Designing a minibinder against a Macrococcus caseolyticus protein

The target is the Protein NO VEIN C-terminal domain-containing protein from Macrococcus caseolyticus.

Target sequence, possibly a single domain: MRLDALGILDNAVIPDKKRVVTIIEGTPSSRVPGEFSRRSPYKRNYIKDTIVNLKTGFSGEQLVMDYEVKRLKKSGYAERIEHVSLTDDSLGYDLLSFEEDGRYRYIEVKTTKFNISSSGSYYISANELKCAQNKNYWIYYVVDVESDNPKLYLMKNPFKDKQIHLEPISYKVNFKL

Starting binder sequence: SRRRLIRRLIKAEIALPQMFARLRESAEEAKDPNESDDDRSIRRIRDELTERFVAKAEAAIPEVIRELNA

Structure prediction before any mutation:
């Protein structure tokens, strides 16, 4: 069965026209993050919501890919970028990219459709935190991804920054019988 | 986990093919005649990377299906 024939898939989220992307180095201004971490508990169609979220994430990843190609064109590393999360989502990062001197830059992309100006939140996994401890790890935070002027925040290893607040959400329980 | 495999399947079979198809249509429909030589070079590199990623994602689909059915 083809899901596109059922009208489940919405229009492409990928921009098909020129956009101006605002690049911001560093974390957005801090505020109490818990006030902005709310989620809706239910949606009417879990599969449709999953597809929409995957398309939003991909749109952010493409925006980042475009930026990285532009950033690395003169250094000669642009053609070597890998979009690794397409085939292995257990690595803790989405893109394997480069510093201009050829060292690896490990990039995790977080994306929202919403415009934020003073604070934001995103979810991270244990693999992402482990990756941040051991690698030249970056969070690229894409804001307002469907607009004509998205913002891209370049956050180098932000988990060592005391302005970042980590809120546990769930725990895996292991036991032996 | 089974939820992770199901999400991977939805991504590989549905979301990515449609996003890649839209990218290809957009590239064919609306080339900017005022595009600079530098911008054209960047677009060419991005297009080549996208084609490589599509091929990798499509090649992974059979293994995701086998894992889901195991």
């Amino acid at each position: 069965m083809r899901l596109d024939a059922l009208g489940i898939l919405d229009n492409a989220v990928i921009p098909d026209k020129k956009r101006v992307v605002t690049i911001i180095e560093g974390t957005p201004s801090s505020r109490v993050p818990g006030e902005f971490s709310r989620r809706s508990p239910y949606k009417r169609n879990y599969i449709k919501d999953t597809i929409v979220n995957l398309k939003t994430g991909f749109s952010g990843e493409q925006l980042v890919m475009d930026y990285e190609v532009k950033r690395l064109k003169k250094s000669g590393y642009a053609e070597r970028i890998e979009h690794v999360s397409l085939t292995d989502d257990s690595l803790g990062y989405d893109l394997l990219s480069f510093e201009e001197d050829g060292r690896y830059r490990y990039i995790e992309v977080k994306t929202t459709k919403f415009n934020i100006s003073s604070s934001g939140s995103y979810y991270i996994s244990a693999n992402e935190l482990k990756c941040a401890q051991n690698k030249n790890y970056w969070i690229y935070y894409v804001v307002d991804v469907e607009s004509d002027n998205p913002k891209l925040y370049l956050m180098k290893n932000p988990f060592k920054d005391k302005q970042i607040h980590l809120e546990p959400i769930s725990y895996k329980v292991n036991f032996k019988l | 986990s089974r939820r992770r495999l199901i999400r991977r399947l939805i991504k590989a079979e549905i979301a990515l093919p449609q996003m890649f198809a839209r990218l290809r249509e957009s590239a064919e429909e609306a080339k900017d005649p005022n595009e600079s030589d530098d911008d054209r070079s960047i677009r060419r590199i991005r297009d080549e990377l996208t084609e490589r990623f599509v091929a990798k994602a499509e090649a992974a689909i059979p293994e995701v299906i086998r894992e889901l059915n195991a």

All structures and binding outcomes here are computed, and none is measured.

Problem: The starting binder is the first reference. What happens with a replacement of I to F at position 14, in its first helix?

Solution: The variant is predicted to bind far better and becomes the reference. Binder I14 rests against target L3 and I51, whereas F14 lies against target L54 and K55, and the binder shifts its position. Salt bridges form from binder R7 to target D89 and from binder K11 to target E61, while some packing elsewhere is lost. The gain may owe more to this new seating than to the aromatic ring itself.

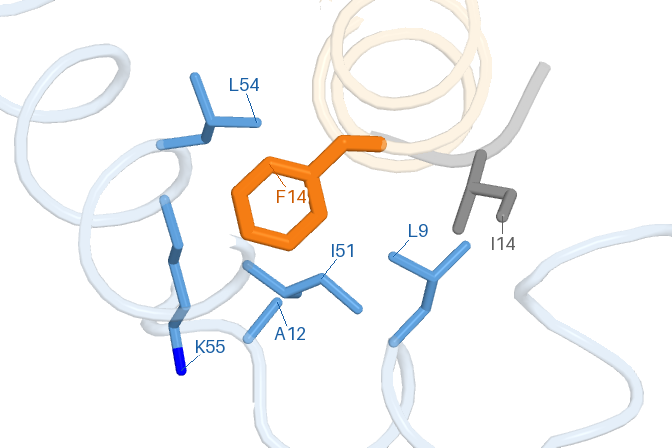
I to F at binder position 14 near target I51, L54 and K55, with the old binder overlaid on the new pose, the old side chain gray, the new one orange and target residues blue. Only one of the repeated predictions is pictured each time, with dashes for its possible hydrogen bonds; only those that persist from model to model count as bonds in the text.

Problem: What follows from R to Y at position 7 and F to V at position 14, in the first helix, with E to R at position 48, in the second?

Solution: This variant comes out ahead in the prediction, and all three replacements are carried forward. Binder E48 holds a negative charge near target E79, and R48 turns that likely repulsion into a salt bridge. Binder Y7 trades a salt bridge with target D89 for packing against it, while the smaller V14 still reaches target L54 and K55. The charge reversal is an appealing explanation, but its share cannot be separated.

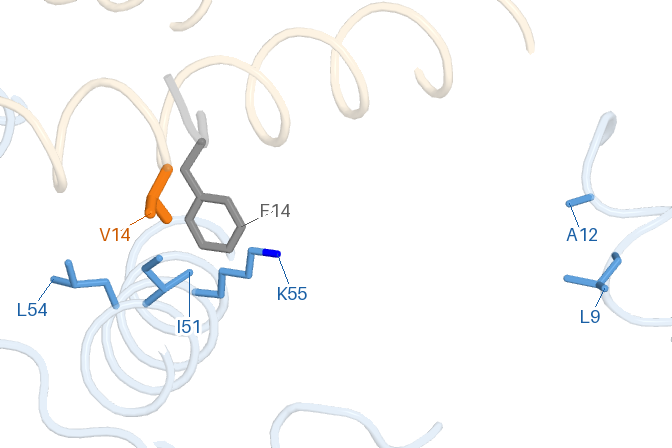
F to V at binder position 14, beside target I51, L54 and K55.

Problem: How does the binder respond to L to D at position 49, in the second helix?

Solution: It is predicted to bind far worse, so L49 stays. That leucine packs against target E79, while the aspartate touches target M65. Binder M19 also loses its packing with target F58 and L86. Aspartate probably suits this spot poorly because it is costly to shield from water and brings a negative charge toward the acidic target E79.

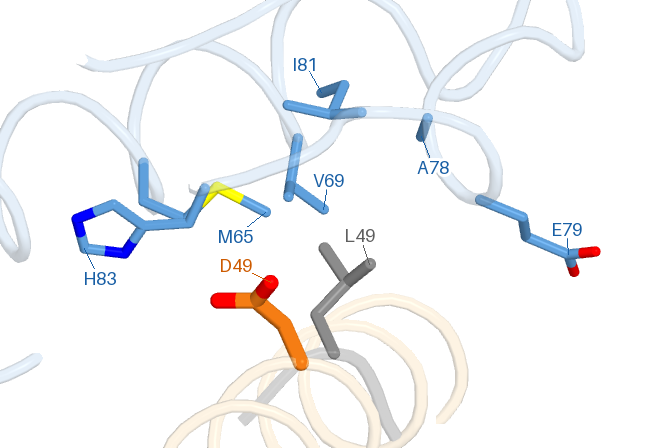
L to D at binder position 49, among target M65, V69, E79 and I81.

Problem: What is the effect of K to Q at position 56, farther along the second helix?

Solution: Predicted binding is about the same, and the reference stands. Binder K56 forms a salt bridge with target E82, whereas Q56 only grazes target E82 and T87. The bridge seems to add little, as is common when water can satisfy both charges.

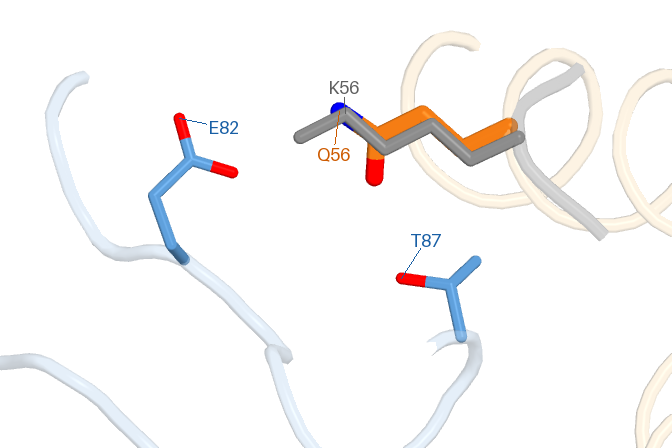
K to Q at binder position 56, near target E82 and T87.

Problem: How does a variant fare with Q to M at position 18 and F to N at position 53, one in each helix?

Solution: It is predicted to bind better and takes over as the reference. Binder Q18 touches target F58, and the flexible, nonpolar M18 extends that packing to target K55 and S59. Binder N53 keeps target L86 but gives up the ring's contacts with target M65, E82 and H83. Binder L49 now reaches target M65, and binder R52 and K56 lose their bridges to target E82. Better packing at position 18, less bulk at position 53, or both could be responsible.

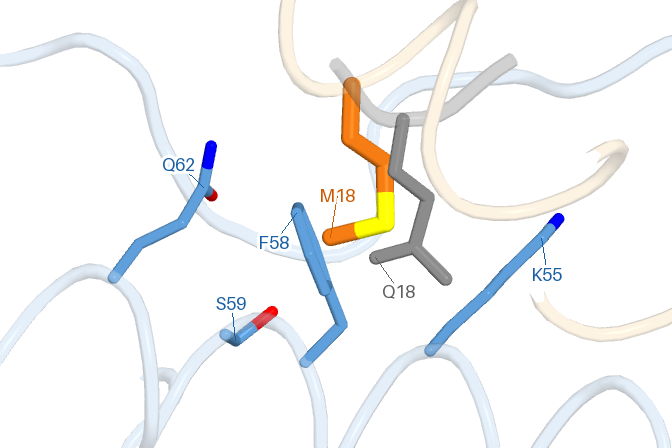
Q to M at binder position 18, beside target K55, F58 and S59.

Problem: What about M to L at position 19, in the first helix, with R to E at position 46, in the second?

Solution: The prediction is roughly level, and neither replacement is kept. Binder L19 holds on to target F58 but misses target L86. Where binder R46 leans on target D66, E46 places a like charge beside it while forming a salt bridge with target K17. The gains and losses may cancel.

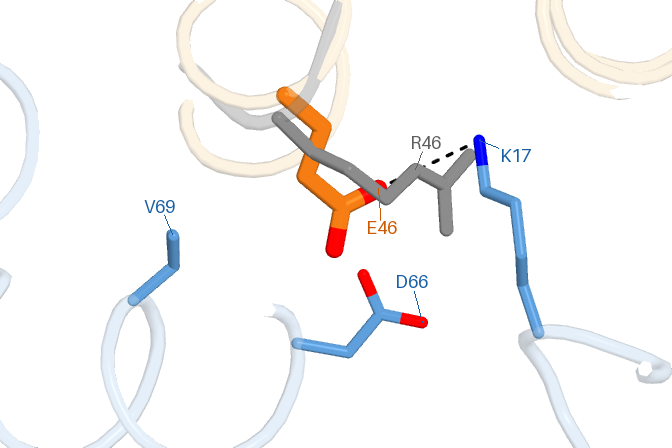
R to E at binder position 46, near target K17, D66 and V69.

Problem: What results from M to Q at position 18 and R to Q at position 22, in the first helix, plus R to F at position 46?

Solution: The variant comes out far behind in the prediction and is dropped. The binder moves, with Q18 hydrogen bonding to target K55 but leaving target F58, which binder A15 also loses. Binder Q22 lacks the arginine's salt bridge to target D66, and binder F46 settles against target K17, M65 and D66. Disturbed packing around target F58 is a plausible cause, though no single replacement can be blamed.

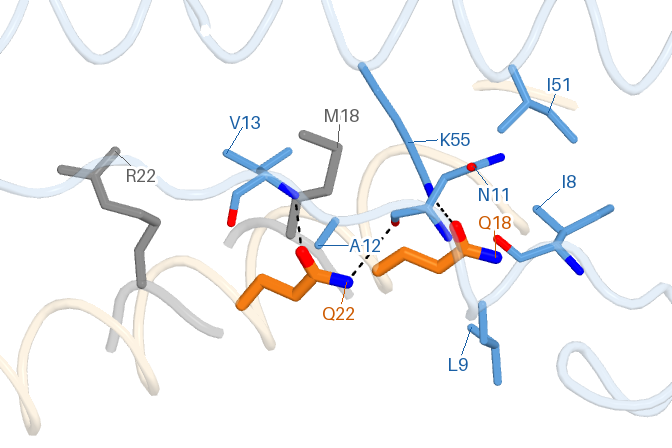
M to Q at binder position 18 and R to Q at position 22 near target I8, A12 and K55, with the old binder overlaid on the new pose.

Problem: How does M to L at position 18 compare on its own?

Solution: It is predicted to bind about as well, and the reference keeps M18. Leucine retains target F58 without reaching target K55 or S59. This suggests that nonpolar contact with that ring matters more than methionine's extra reach.

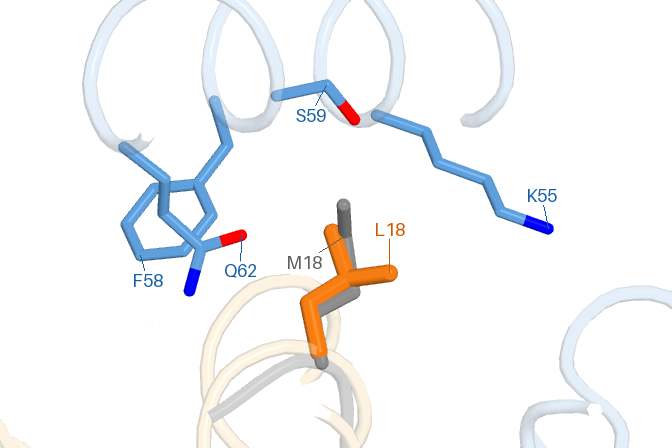
M to L at binder position 18, beside target K55, F58 and S59.

Problem: What do V to L at position 14 and F to Q at position 20, both in the first helix, do together?

Solution: They leave predicted binding much as it is and are not adopted. Binder L14 adds target L3 to the valine's contacts with target L54 and K55, without evident benefit. Neither side chain at binder position 20 has a lasting contact with the target, which may explain why a polar one is tolerated.

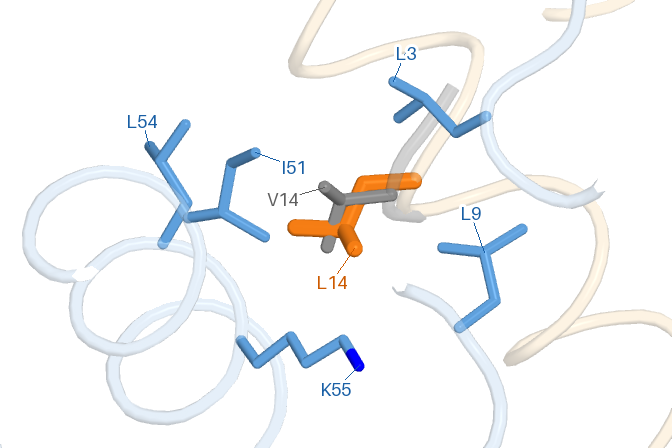
V to L at binder position 14, near target L3, L54 and K55.

Problem: Still in the first helix, what comes of I to L at position 10, E to Q at position 13 and F to Q at position 20?

Solution: The prediction is close to a tie, so the reference is unchanged. Binder position 10 only skims the target with either side chain, Q13 meets target L3 just as E13 does, and position 20 remains uninvolved. Binder K11 gains a salt bridge to target E61 and a hydrogen bond to target S85, to no clear advantage.

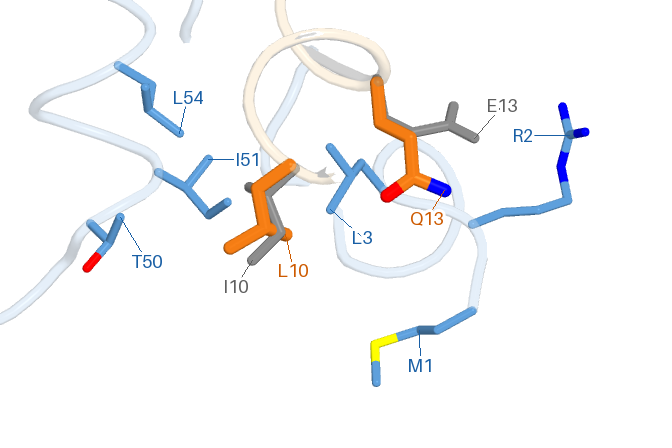
I to L at binder position 10 and E to Q at position 13, near target L3, T50, I51 and L54.

Problem: Where does A to L at position 57, in the second helix, leave the design?

Solution: It comes out about even in the prediction, and A57 remains. The alanine brushes target L86 and the larger leucine packs against it, but binder M19 loses its own contact there. One nonpolar contact appears to substitute for another.

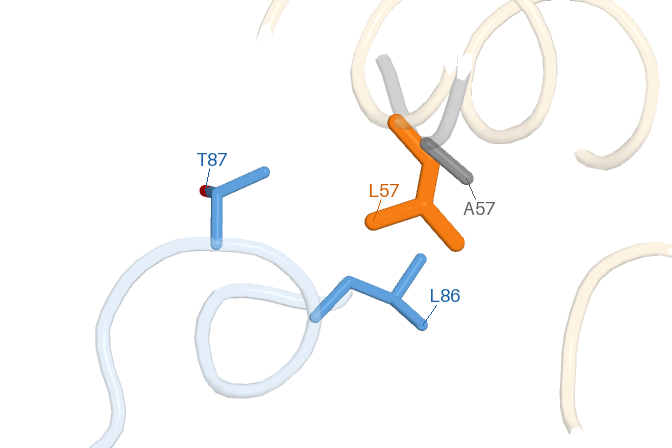
A to L at binder position 57, beside target L86 and T87.

Problem: What happens with R to I at position 4 and R to E at position 22, toward opposite ends of the first helix?

Solution: Predicted binding hardly moves, and both arginines stay in the reference. The variant loses the salt bridges from binder R4 to target D89 and from binder R22 to target D66. However, binder E22 and the backbone of M18 hydrogen bond to target Q62, and binder E13 pairs with target R2. Either these compensate or the old bridges contribute little.

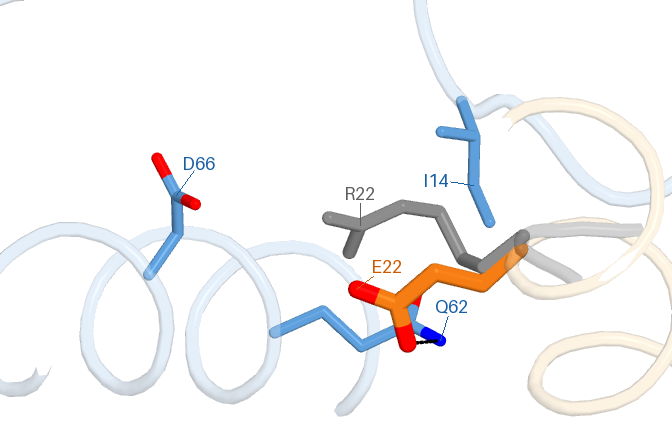
R to E at binder position 22, near target I14, Q62 and D66.

Problem: How about R to V at position 4 and E to Y at position 13, with A to Q at position 60 in the second helix?

Solution: This variant is predicted to bind similarly and is set aside. Binder V4 loses the bridge to target D89, which binder K11 takes up. Binder Y13 lets go of target L3, while the longer Q60 gains packing against target T87. These positions seem to lie at a forgiving edge of the interface.

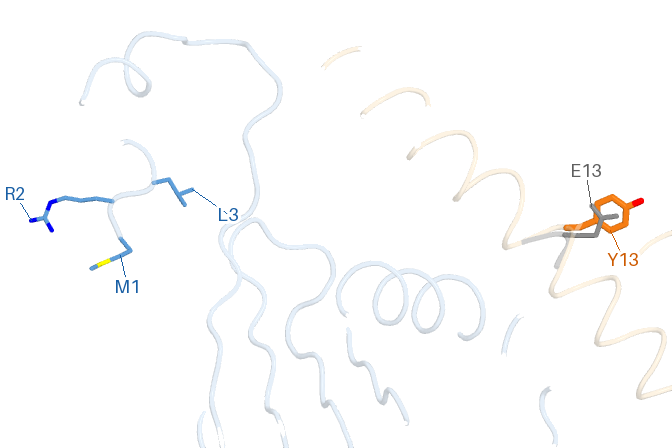
E to Y at binder position 13, near target M1, R2 and L3.

Problem: What is the outcome of R to Q at position 8, in the first helix, with R to Y at position 48 and K to L at position 56, in the second?

Solution: The variant is predicted to bind far worse, and the reference holds. It cannot be placed reliably on the target, so its new contacts are unknown. In the reference, binder R8 hydrogen bonds to the backbone of target T87, binder R48 pairs with target E79, and binder K56 makes only glancing contact. Removing three positive charges facing an acidic stretch of the target may be the cause, but their roles are not isolated.

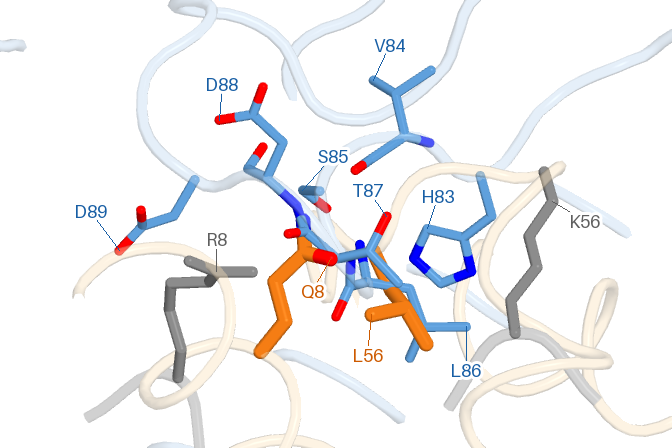
R to Q at binder position 8 and K to L at position 56 near target L86, T87 and D89, with the variant overlaid on the earlier design's pose.

Problem: What follows from R to N at position 22, together with I to L at position 42 and N to Y at position 53 in the second helix?

Solution: The combination comes out behind in the prediction and is not kept. Binder N22 hydrogen bonds to target Q62 but lacks the bridge to target D66, and binder L42 adds contact with target V69. Binder Y53 spreads over target M65, E82, H83 and L86 and hydrogen bonds to the backbone of target I81, while binder L49 loses target M65. This resembles the earlier arrangement with F53, hinting that a ring here competes with L49, though the other replacements may contribute.

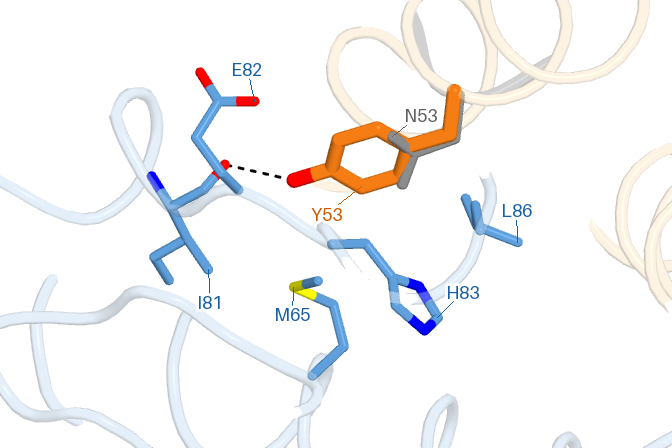
N to Y at binder position 53, among target M65, I81, E82, H83 and L86.

Problem: How does the binder take E to H at position 13, with I to V at position 42 and R to Q at position 52 in the second helix?

Solution: The prediction shows no real change, and the reference stays. Binder V42 still sits against target K70 and K73. Binder H13 loses target L3, and the shorter Q52 loses the arginine's hydrogen bonds to the backbone of target E79 and I81. The contacts do not explain why these losses cost so little.

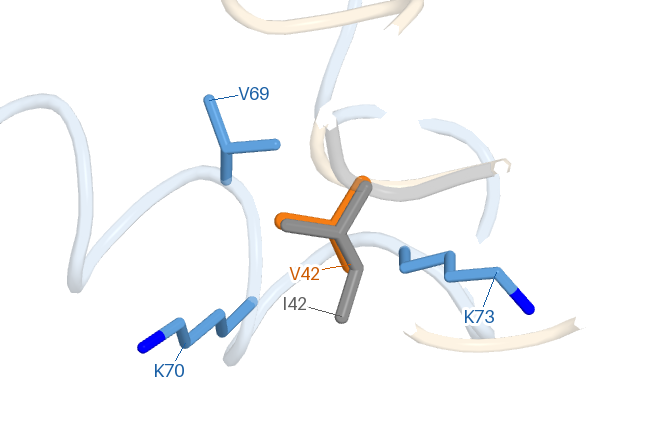
I to V at binder position 42, beside target V69, K70 and K73.

Problem: What does S to G at position 41, early in the second helix, do?

Solution: The two designs are predicted to bind about equally, so S41 is retained. Serine and glycine both scarcely reach target K73, so removing the hydroxyl group probably takes little from the interface.

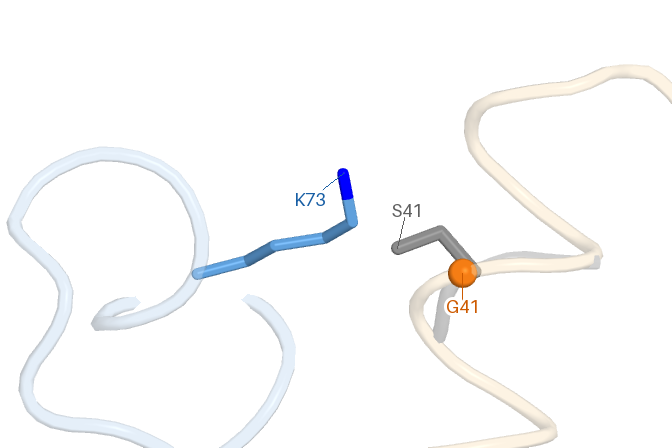
S to G at binder position 41, near target K73.

Problem: What results from R to L at position 4 and E to L at position 13, in the first helix, with E to Q at position 58, in the second?

Solution: The variant comes out roughly level in the prediction and is not adopted. Binder L4 grazes target D89 but cannot form a salt bridge, and binder L13 exchanges target L3 for a faint touch on target I8. Binder position 58 makes no persistent contact either way. These three charges appear dispensable.

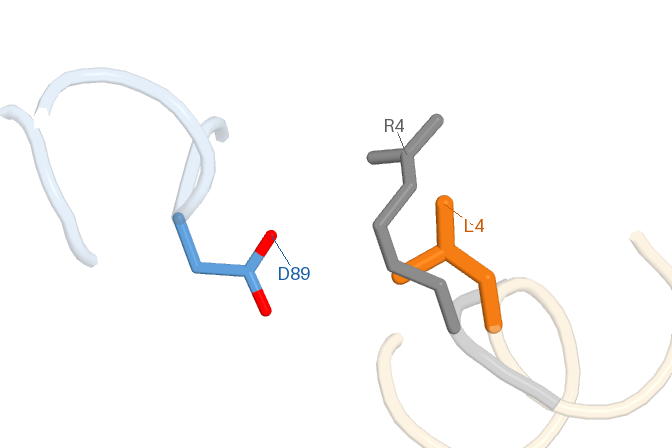
R to L at binder position 4, near target D89.

The best design overall is the reference established by the fifth variant, and it is predicted to bind far better than the start. It carries R to Y at position 7, I to V at position 14 (by way of F), Q to M at position 18, E to R at position 48 and F to N at position 53.

Final binder sequence: SRRRLIYRLIKAEVALPMMFARLRESAEEAKDPNESDDDRSIRRIRDRLTERNVAKAEAAIPEVIRELNA

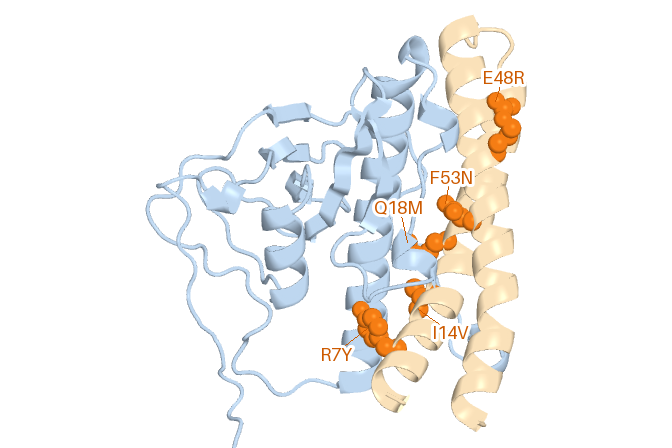
The whole final complex, with the target pale blue, the binder pale orange and the side chains that differ from the start as orange spheres.

Against this target, the predictions favor a first helix that lays nonpolar surface along target L54, K55 and F58, using binder Y7, V14, A15, M18 and M19. Binder position 14 accepts F, V or L, each seated on target L54 and K55, and positions 18 and 19 accept M or L against target F58. In the second helix, they favor aliphatic side chains at positions 42, 45 and 49, with the clearest evidence for L49 beside target M65 and E79. A positive residue at binder position 48 and a small polar one at position 53 also look favorable, although both are tested only in combinations.

The predictions argue against aspartate at binder position 49 and, less certainly, against glutamine at position 18, an aromatic ring at position 53, or removing the positive charges at positions 8, 48 and 56 together. Binder positions 4, 10, 13, 20, 41, 57, 58 and 60 tolerate the replacements tried, and extra contacts there bring no predicted gain.